Q: The target is the arsenical resistance operon trans-acting repressor ArsD from Cedecea, possibly a single domain of it.

Target sequence: MSRIEIYEAAGCCATSSVNVQRSDLQWNADLDWAKQNGIAIQRYNLAKNPASFINNPIVKNVLNDVGSGALPVVLVDGVLAMSGTRPARADLARWANVPFTQDWEQHDAEPRCCTIPRQP

Starting nanobody: QVQLQESGGGLVQAGGSLRLSCAASGNTSDIFMMGWYRQAPGKEREFVAAIYSFGLANYADSVKGRFTISRDNAKNTVYLQMNSLKPEDTAVYYCASDLGAYWGQGTQVTVSS

Here is the predicted structure of the unmutated complex.
């Protein structure tokens, strides 16, 4: 089972909009889903865990190169896997080698390319 | 090697304001984070505020909304603007880099009632 570490901003967006709260609720639901599926995730918060950022050269380098837009930074087994966006459940499942079925199979009404012949 | 020098401490009445400065010199390219800690007599040193090399800042809950940390990129200097000061803010304030890899000498802040 791969070790997933997520380095997150301190919540520097102080706006208390309902839309921001709903995005965080979805993220918490994704993390709860991961936990229920045996996917271990270690989270680090910039405000609460500054030592974890300072002591990780990969995380520091990404932040120095890109700035705060690099957060969240995701490491898988100590290697940079994603930055600047929260991983989806499919990403978490792939990294942890856990089976995952997405509702977008019902989305197959959208044609996959290369299976629609150009018919007269 | 980094040297940190604080200035701007002093005596102020409750409700007043004070601005601390921390000038960094030496091999400053190694600094990822600069911050402020404070220590009152007989108490443990506590975190106050920090600013990262990429500009993001974080604060202790006890000072949020009253203190603002900022940096001057050209001068390698970090500032702590302290507003609405309370007697419990009385302490020696220390500038630190990277969670205490380097420390300044400290500057006394005294808030009278």
């Amino acid at each position: 089972m791969s070790r997933i570490e997520i380095y997150e901003a301190a919540g520097c967006c102080a706006t208390s909009s309902v839309n921001v709260q709903r995005s965080d609720l979805q993220w918490n639901a994704d993390l709860d889903w991961a936990k229920q599926n045996g996917i271990a995730i270690q989270r680090y918060n910039l405000a609460k865990n500054p030592a974890s950022f300072i002591n990780n050269p990969i995380v520091k380098n990404v932040l120095n190169d890109v700035g705060s837009g690099a957060l969240p930074v995701v490491l898988v087994d100590g290697v940079l896997a994603m930055s600047g966006t929260r991983p989806a459940r499919a990403d978490l499942a792939r990294w942890a080698n856990v089976p995952f079925t997405q509702d977008w199979e019902q989305h197959d009404a959208e044609p996959r390319c290369c299976t629609i012949p150009r018919q007269p | 090697q980094v040297q940190l020098q604080e200035s701007g401490g002093g005596l102020v009445q409750a409700g007043g304001s004070l601005r601390l400065s921390c000038a960094a010199s030496g091999n400053t390219s190694d600094i990822f984070m600069m911050g402020w800690y404070r220590q009152a007599p007989g108490k443990e040193r506590e975190f106050v505020a920090a600013i990262y090399s990429f500009g993001l800042a974080n604060y202790a809950d006890s000072v949020k909304g009253r203190f603002t940390i900022s940096r001057d990129n050209a001068k390698n200097t970090v500032y702590l603007q302290m507003n609405s000061l309370k007697p419990e803010d009385t302490a020696v304030y220390y500038c630190a880099s990277d969670l205490g890899a380097y420390w300044g000498q400290g500057t006394q802040v005294t808030v009278s009632s």

A: All structures and binding effects here are computed, and would need experiments to confirm them.

Q: Numbering sequentially along each chain, what happens when the nanobody's Phe32, in CDR1, changes to Leu?

A: Predicted affinity increases. Phe32 lies against the target's helical residues Ile54, Lys60, Leu63 and Asn64, and leucine keeps all but Ile54. Meanwhile the binder's Asp30 backbone gains a hydrogen bond to target Lys60, its Asp98 forms a salt bridge with that lysine, and its Phe54 reaches target Leu46. The smaller side chain may let the loops settle closer. This mutant becomes the reference.

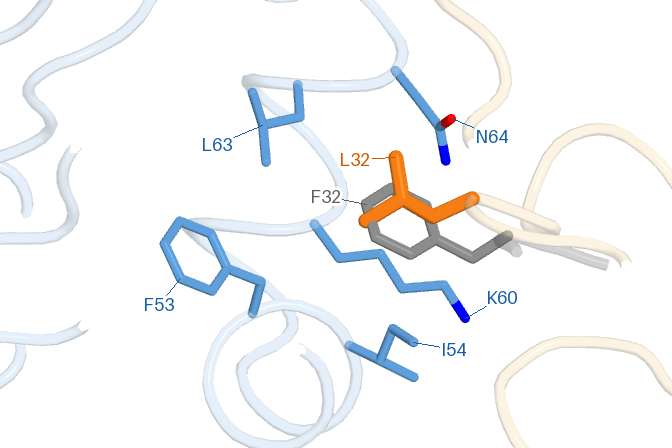
Phe32 to Leu beside target Ile54, Lys60, Leu63 and Asn64, with the old side chain gray, the new one orange and target residues blue. Dashes in these pictures mark polar contacts in a single prediction; the discussion ignores those that don't recur across predictions.

Q: What about Asn58 to Asp, in CDR2?

A: Predicted affinity is essentially unchanged. Asn58 only grazes the target's Ala47, and aspartate finds no lasting partner, so the added charge seems to have little to act on. The binder's Tyr52 also loses its hydrogen bond to the backbone of target Leu46, at no evident cost. The reference keeps Asn58.

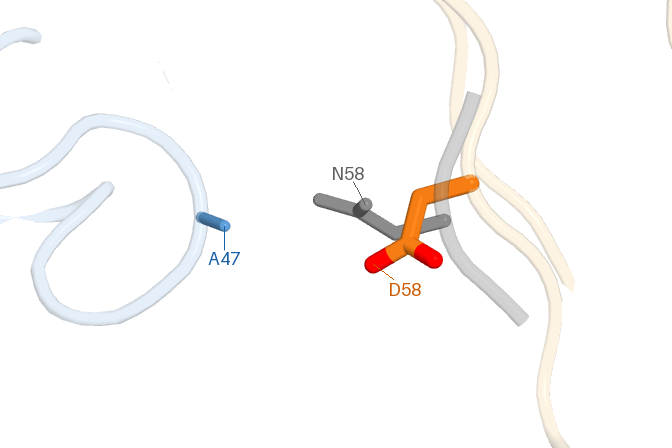
Asn58 to Asp near target Ala47.

Q: And Leu99 to Val, in CDR3?

A: This mutant is predicted to bind worse. Leu99 covers a nonpolar helical patch formed by the target's Pro50, Ala51 and Ile54. Valine is shorter and branches nearer the backbone, so it may not reach as well, though the mutant has no reliable placement to confirm that. Leu99 stays.

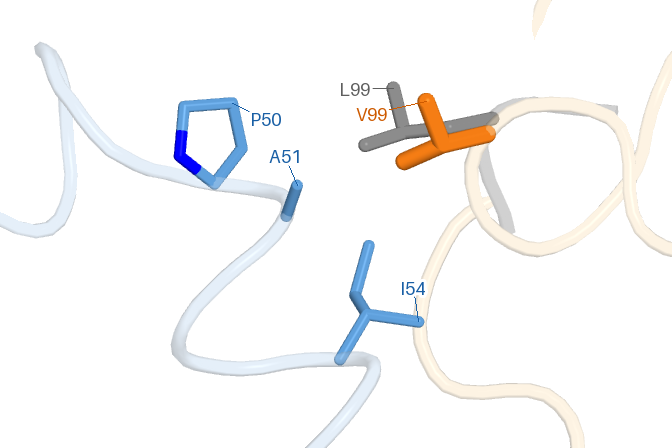
Leu99 to Val with target Pro50, Ala51 and Ile54.

Q: How does Leu99 to Tyr fare?

A: Predicted affinity falls sharply, and the change is dropped. The binding arrangement is again uncertain. A long, rigid ring with a polar tip may be hard to fit where leucine meets the target's Pro50, Ala51 and Ile54.

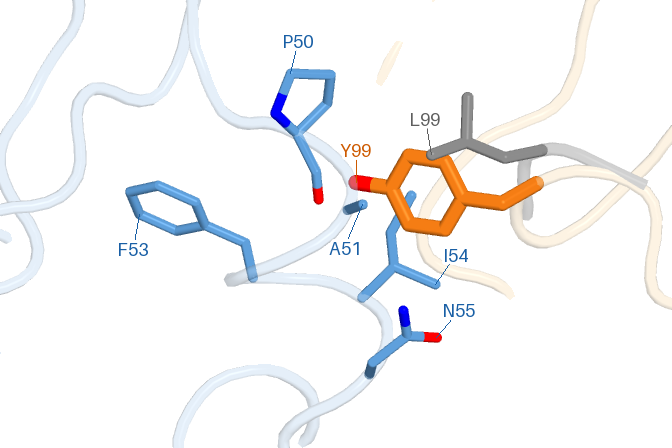
Leu99 to Tyr, overlaid on the reference pose, with target Pro50, Ala51, Ile54 and Asn55.

Q: In CDR1, what does Leu32 to Tyr do?

A: It causes a large decrease in predicted affinity, so Leu32 remains. Leucine rests against the target's Lys60, Leu63 and Asn64, whereas the tyrosine mutant cannot be placed with confidence. Phenylalanine already did less well than leucine here, and tyrosine probably adds a hard-to-bury hydroxyl to that extra bulk.

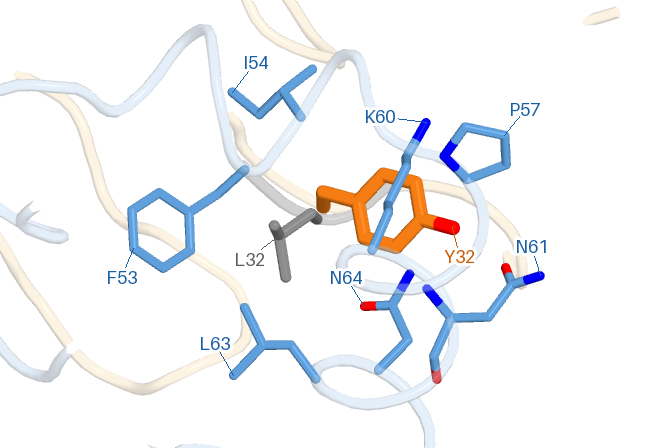
Leu32 to Tyr, overlaid on the reference pose, among target Phe53, Ile54, Lys60, Leu63 and Asn64.

Q: What comes of Leu56 to Phe, in CDR2?

A: Predicted affinity rises substantially. Leu56 touches only the target's Leu46, while phenylalanine spreads across Ala10, Leu46 and Ala47, all in loops. Alanines are small and nonpolar, so they plausibly leave room for a flat ring to lie down and shield them from water. The binder's Leu32 also picks up target Ile54, and its Asn58 sits more firmly against target Ala47. The reference now carries Leu32 and Phe56.

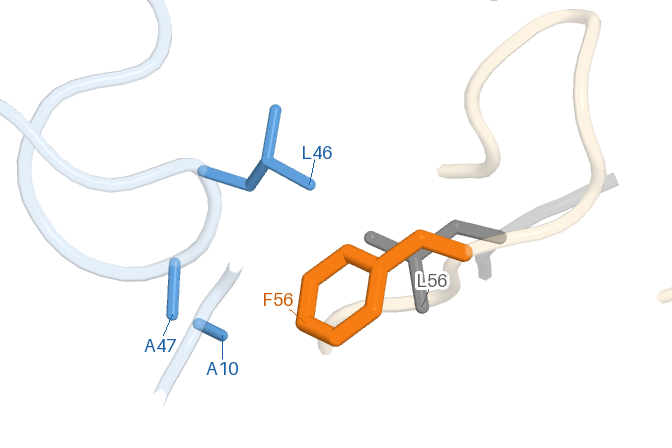
Leu56 to Phe with target Ala10, Leu46 and Ala47.

Q: From that reference, what is the effect of Leu32 to Gly?

A: The mutant is predicted to bind much worse and is set aside. In the reference, Leu32 nestles among the target's Phe53, Ile54, Lys60, Leu63 and Asn64. Glycine has no side chain to fill that space and may also loosen the loop, although no dependable model of this complex emerges.

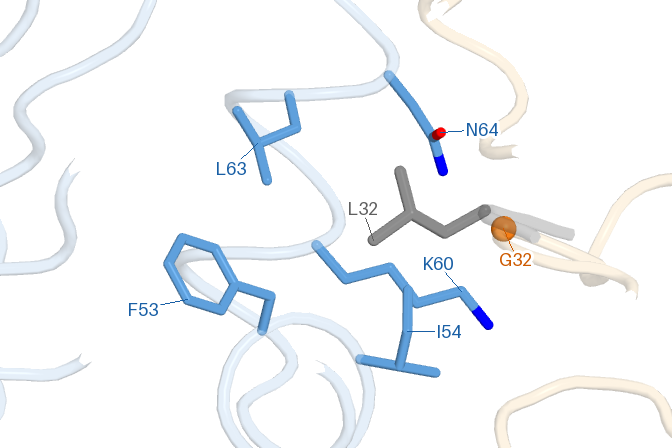
Leu32 to Gly among target Phe53, Ile54, Lys60, Leu63 and Asn64.

Q: And Ser53 to Lys, in CDR2?

A: Predicted affinity decreases. In this reference Ser53 just brushes the target's Asn64; lysine forms a hydrogen bond to it, as does the binder's Asp30 backbone. However, the binder's Leu32, Met33 and Asn58 lose touch with target Phe53, Pro50 and Ala47, respectively. The long side chain seems to shift the nanobody, trading close packing for polar bonds that must compete with water. Ser53 is kept.

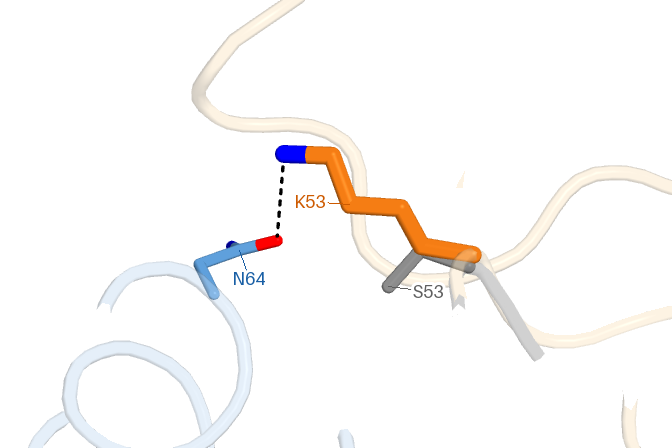
Ser53 to Lys next to target Asn64.

Q: Next door, what happens with Tyr52 to Phe?

A: That mutant is predicted to bind worse. Tyr52 leans on the target's Leu46 and forms a hydrogen bond to its backbone. Phenylalanine, lacking the hydroxyl, loses the bond but touches target Leu46, Pro50 and Ile54. The binder's Leu32, Met33 and Asn58 again part from target Phe53, Pro50 and Ala47. The hydroxyl may help position the ring, though the Asp58 mutant lost the same bond without penalty, so it is unlikely to explain everything. Tyr52 stays.

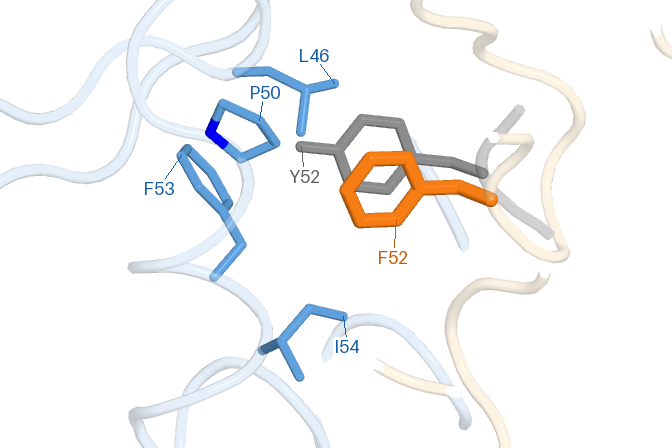
Tyr52 to Phe with target Leu46, Pro50, Phe53 and Ile54.

Q: How does Leu32 to Tyr behave with Phe56 present?

A: Predicted affinity again falls steeply, and the reference keeps Leu32. No trustworthy arrangement replaces leucine's fit against the target's Phe53, Ile54, Lys60, Leu63 and Asn64. The same outcome in both backgrounds suggests a local mismatch that extra packing in CDR2 cannot offset.

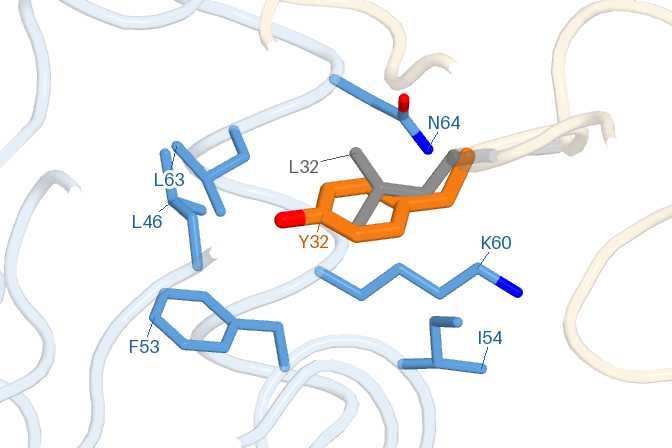
Leu32 to Tyr, overlaid on the pose of the Phe56 reference, with target Phe53, Ile54, Lys60, Leu63 and Asn64.

Q: What does Tyr52 to Trp give?

A: A decrease in predicted affinity. Tryptophan touches the target's Leu46, Pro50, Phe53 and Ile54, and the binder's Asn58 gains target Pro50. But tyrosine's hydrogen bond disappears, as does the one from the binder's Asp30 to target Lys60, and the binder's Leu32 and Met33 lose target Phe53 and Pro50. The larger ring appears to win contacts at its neighbors' expense. It is not adopted.

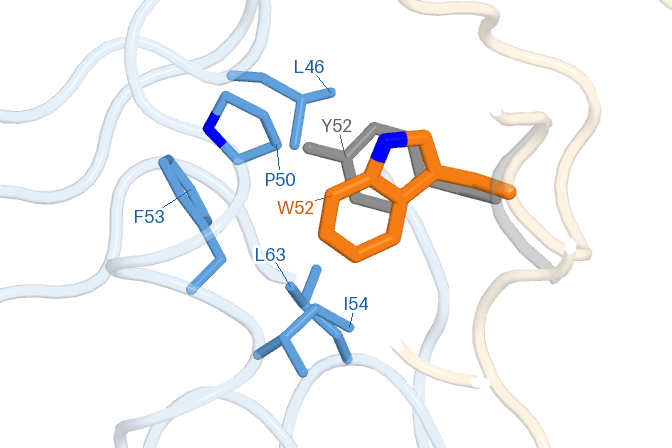
Tyr52 to Trp with target Leu46, Pro50, Phe53, Ile54 and Leu63.

Q: And Leu32 to Pro?

A: The nanobody is predicted to bind far worse, with its position on the target unresolved. Proline restricts the backbone and probably lacks leucine's reach toward the target's Phe53, Ile54 and Leu63. Together with phenylalanine, tyrosine and glycine, it suggests a site suited to a medium-sized, flexible hydrophobic side chain. Leu32 is retained.

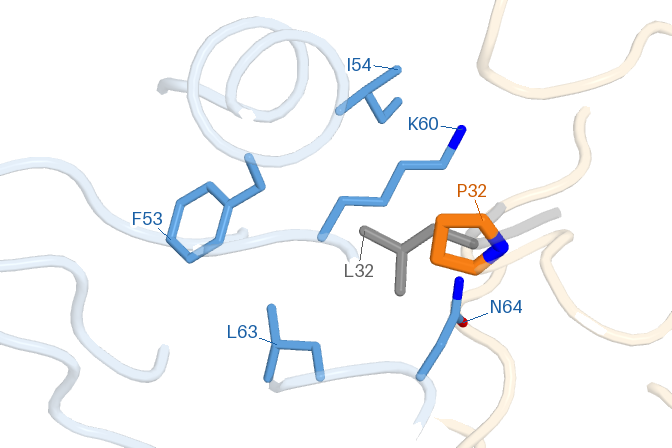
Leu32 to Pro, overlaid on the reference pose, among target Phe53, Ile54, Lys60, Leu63 and Asn64.

Q: What is the result of Tyr52 to Asn?

A: Predicted affinity falls a long way, so the reference stands. The modelled complex is too uncertain to assign contacts. Asparagine can form hydrogen bonds, but it is probably too short to reach the backbone of target Leu46 and too polar to replace the ring against that leucine.

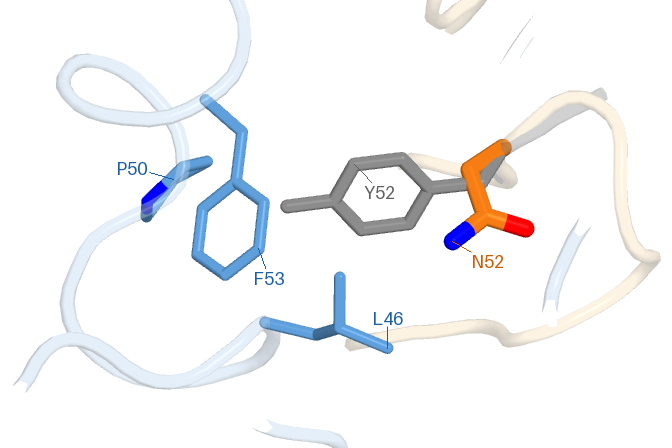
Tyr52 to Asn, overlaid on the reference pose, with target Leu46, Pro50 and Phe53.

Q: How about the binder's Phe54 to Leu, also in CDR2?

A: There is a large decrease in predicted affinity. Phe54 spans the target's Leu46, Leu63, Gly67 and Ser68, while the leucine mutant has no well-defined fit. Glycine leaves the target backbone exposed, a surface that a flat ring can likely cover better than a branched chain. Phe54 remains.

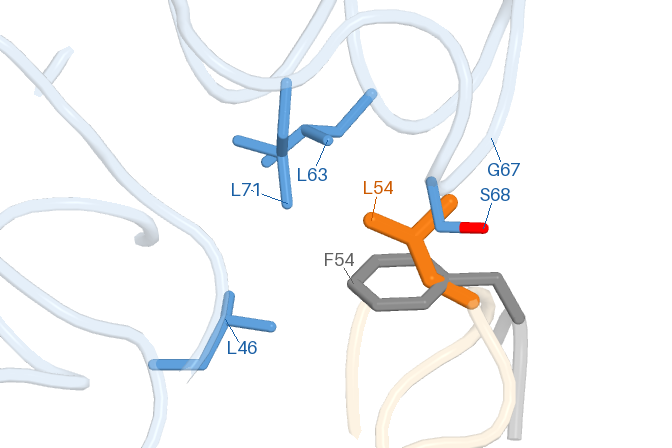
Phe54 to Leu, overlaid on the reference pose, with target Leu46, Leu63, Gly67 and Ser68.

Q: In CDR3, what does Leu99 to Phe do?

A: This mutant is predicted to bind much worse and is not kept. Its placement is unreliable, so the cause can only be inferred. Since phenylalanine fares badly too, tyrosine's hydroxyl was probably not the main problem at this position. The target's Pro50, Ala51 and Ile54 seem to suit leucine's shape, with valine too short and rings too bulky.

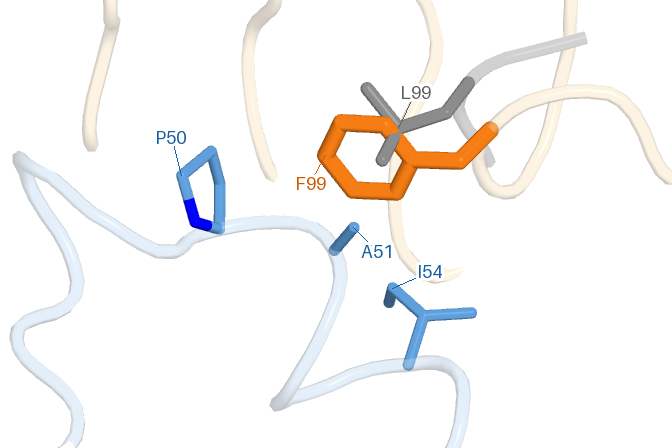
Leu99 to Phe with target Pro50, Ala51 and Ile54.

Q: What happens with Asn58 to Ile?

A: Predicted affinity increases. Asn58 contacts the target's Ala47, and isoleucine keeps that contact while extending to Pro50. Both partners are nonpolar, which could explain why a hydrocarbon side chain helps where aspartate made no difference. Ile58 joins Leu32 and Phe56 in the reference.

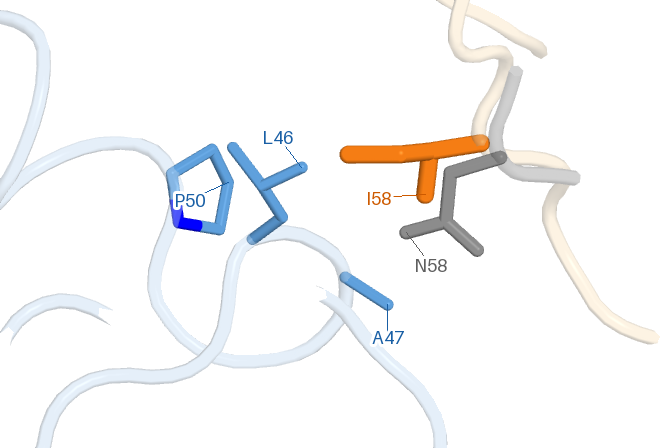
Asn58 to Ile with target Leu46, Ala47 and Pro50.

Q: On that background, what about Tyr52 to Met?

A: Predicted affinity falls markedly. Tyr52 now lies against the target's Leu46 and Pro50 while keeping its hydrogen bond, and methionine retains only the Leu46 packing. The binder's Leu32 and Met33 lose target Phe53 and Pro50, and its Ser53 loses a hydrogen bond to target Asn64. The other aromatics cost less here than methionine or asparagine, suggesting that a rigid ring supports the surrounding interface. Tyr52 is kept.

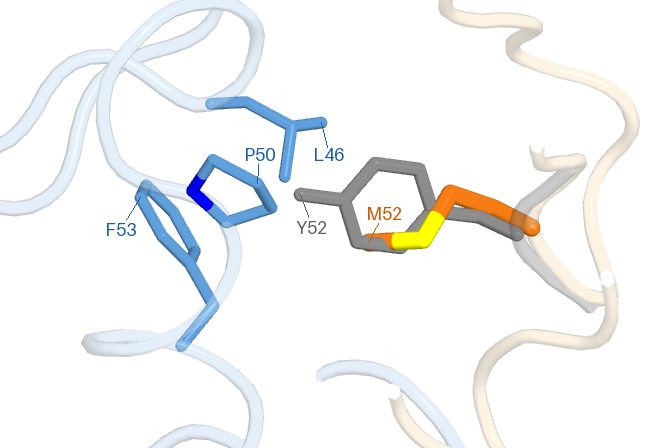
Tyr52 to Met with target Leu46, Pro50 and Phe53.

Q: And Ser29 to Leu, in CDR1?

A: Predicted affinity stays about level. Serine and leucine both make only glancing contact with the target's Asn64, so the added hydrophobic surface apparently has nothing to bury itself against. The reference keeps Ser29.

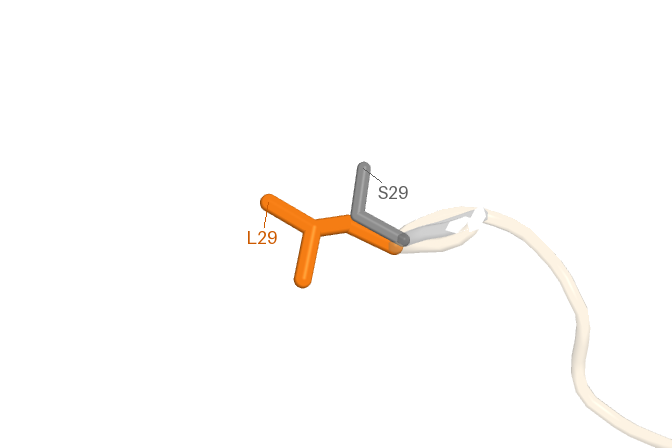
Ser29 to Leu, with no target residue close enough to be drawn.

Q: Which design comes out best overall?

A: The one carrying Phe32 to Leu, Leu56 to Phe and Asn58 to Ile. It is predicted to bind far better than the starting nanobody, and its interface is modelled with confidence.

Final sequence: QVQLQESGGGLVQAGGSLRLSCAASGNTSDILMMGWYRQAPGKEREFVAAIYSFGFAIYADSVKGRFTISRDNAKNTVYLQMNSLKPEDTAVYYCASDLGAYWGQGTQVTVSS

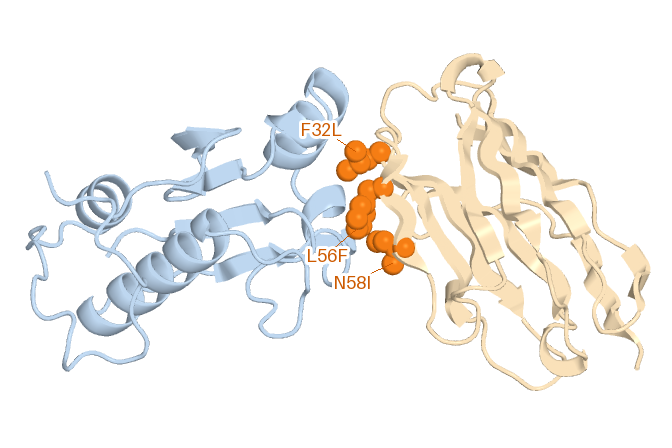
The whole final complex, with the target pale blue, the binder pale orange and the side chains that differ from the start shown as orange spheres.

Q: What does this target want from a binder?

A: The predictions favor hydrophobic side chains matched in shape to each patch. In CDR2, they favor aromatic rings: Phe56 over the target's Ala10, Leu46 and Ala47, Phe54 across target Leu46, Leu63, Gly67 and Ser68, and Tyr52 against target Leu46 and Pro50, with a hydrogen bond to the Leu46 backbone. Nonpolar Ile58 extends that cover over target Ala47 and Pro50.

Against the target's helices, leucine is preferred: binder Leu32 among target Phe53, Ile54, Lys60, Leu63 and Asn64, and binder Leu99 on target Pro50, Ala51 and Ile54. The binder's Met33 adds packing nearby. Its Asp30 backbone and Asp98 engage target Lys60, and its small Ser53 bonds to target Asn64.

The predictions argue against rings at binder positions 32 and 99, glycine or proline at 32, valine at 99, lysine at 53, and giving up the ring at 52 or 54. Even other aromatics fall short of Tyr52, and leucine at the peripheral position 29 adds nothing. New contacts appear most useful when the neighboring ones survive.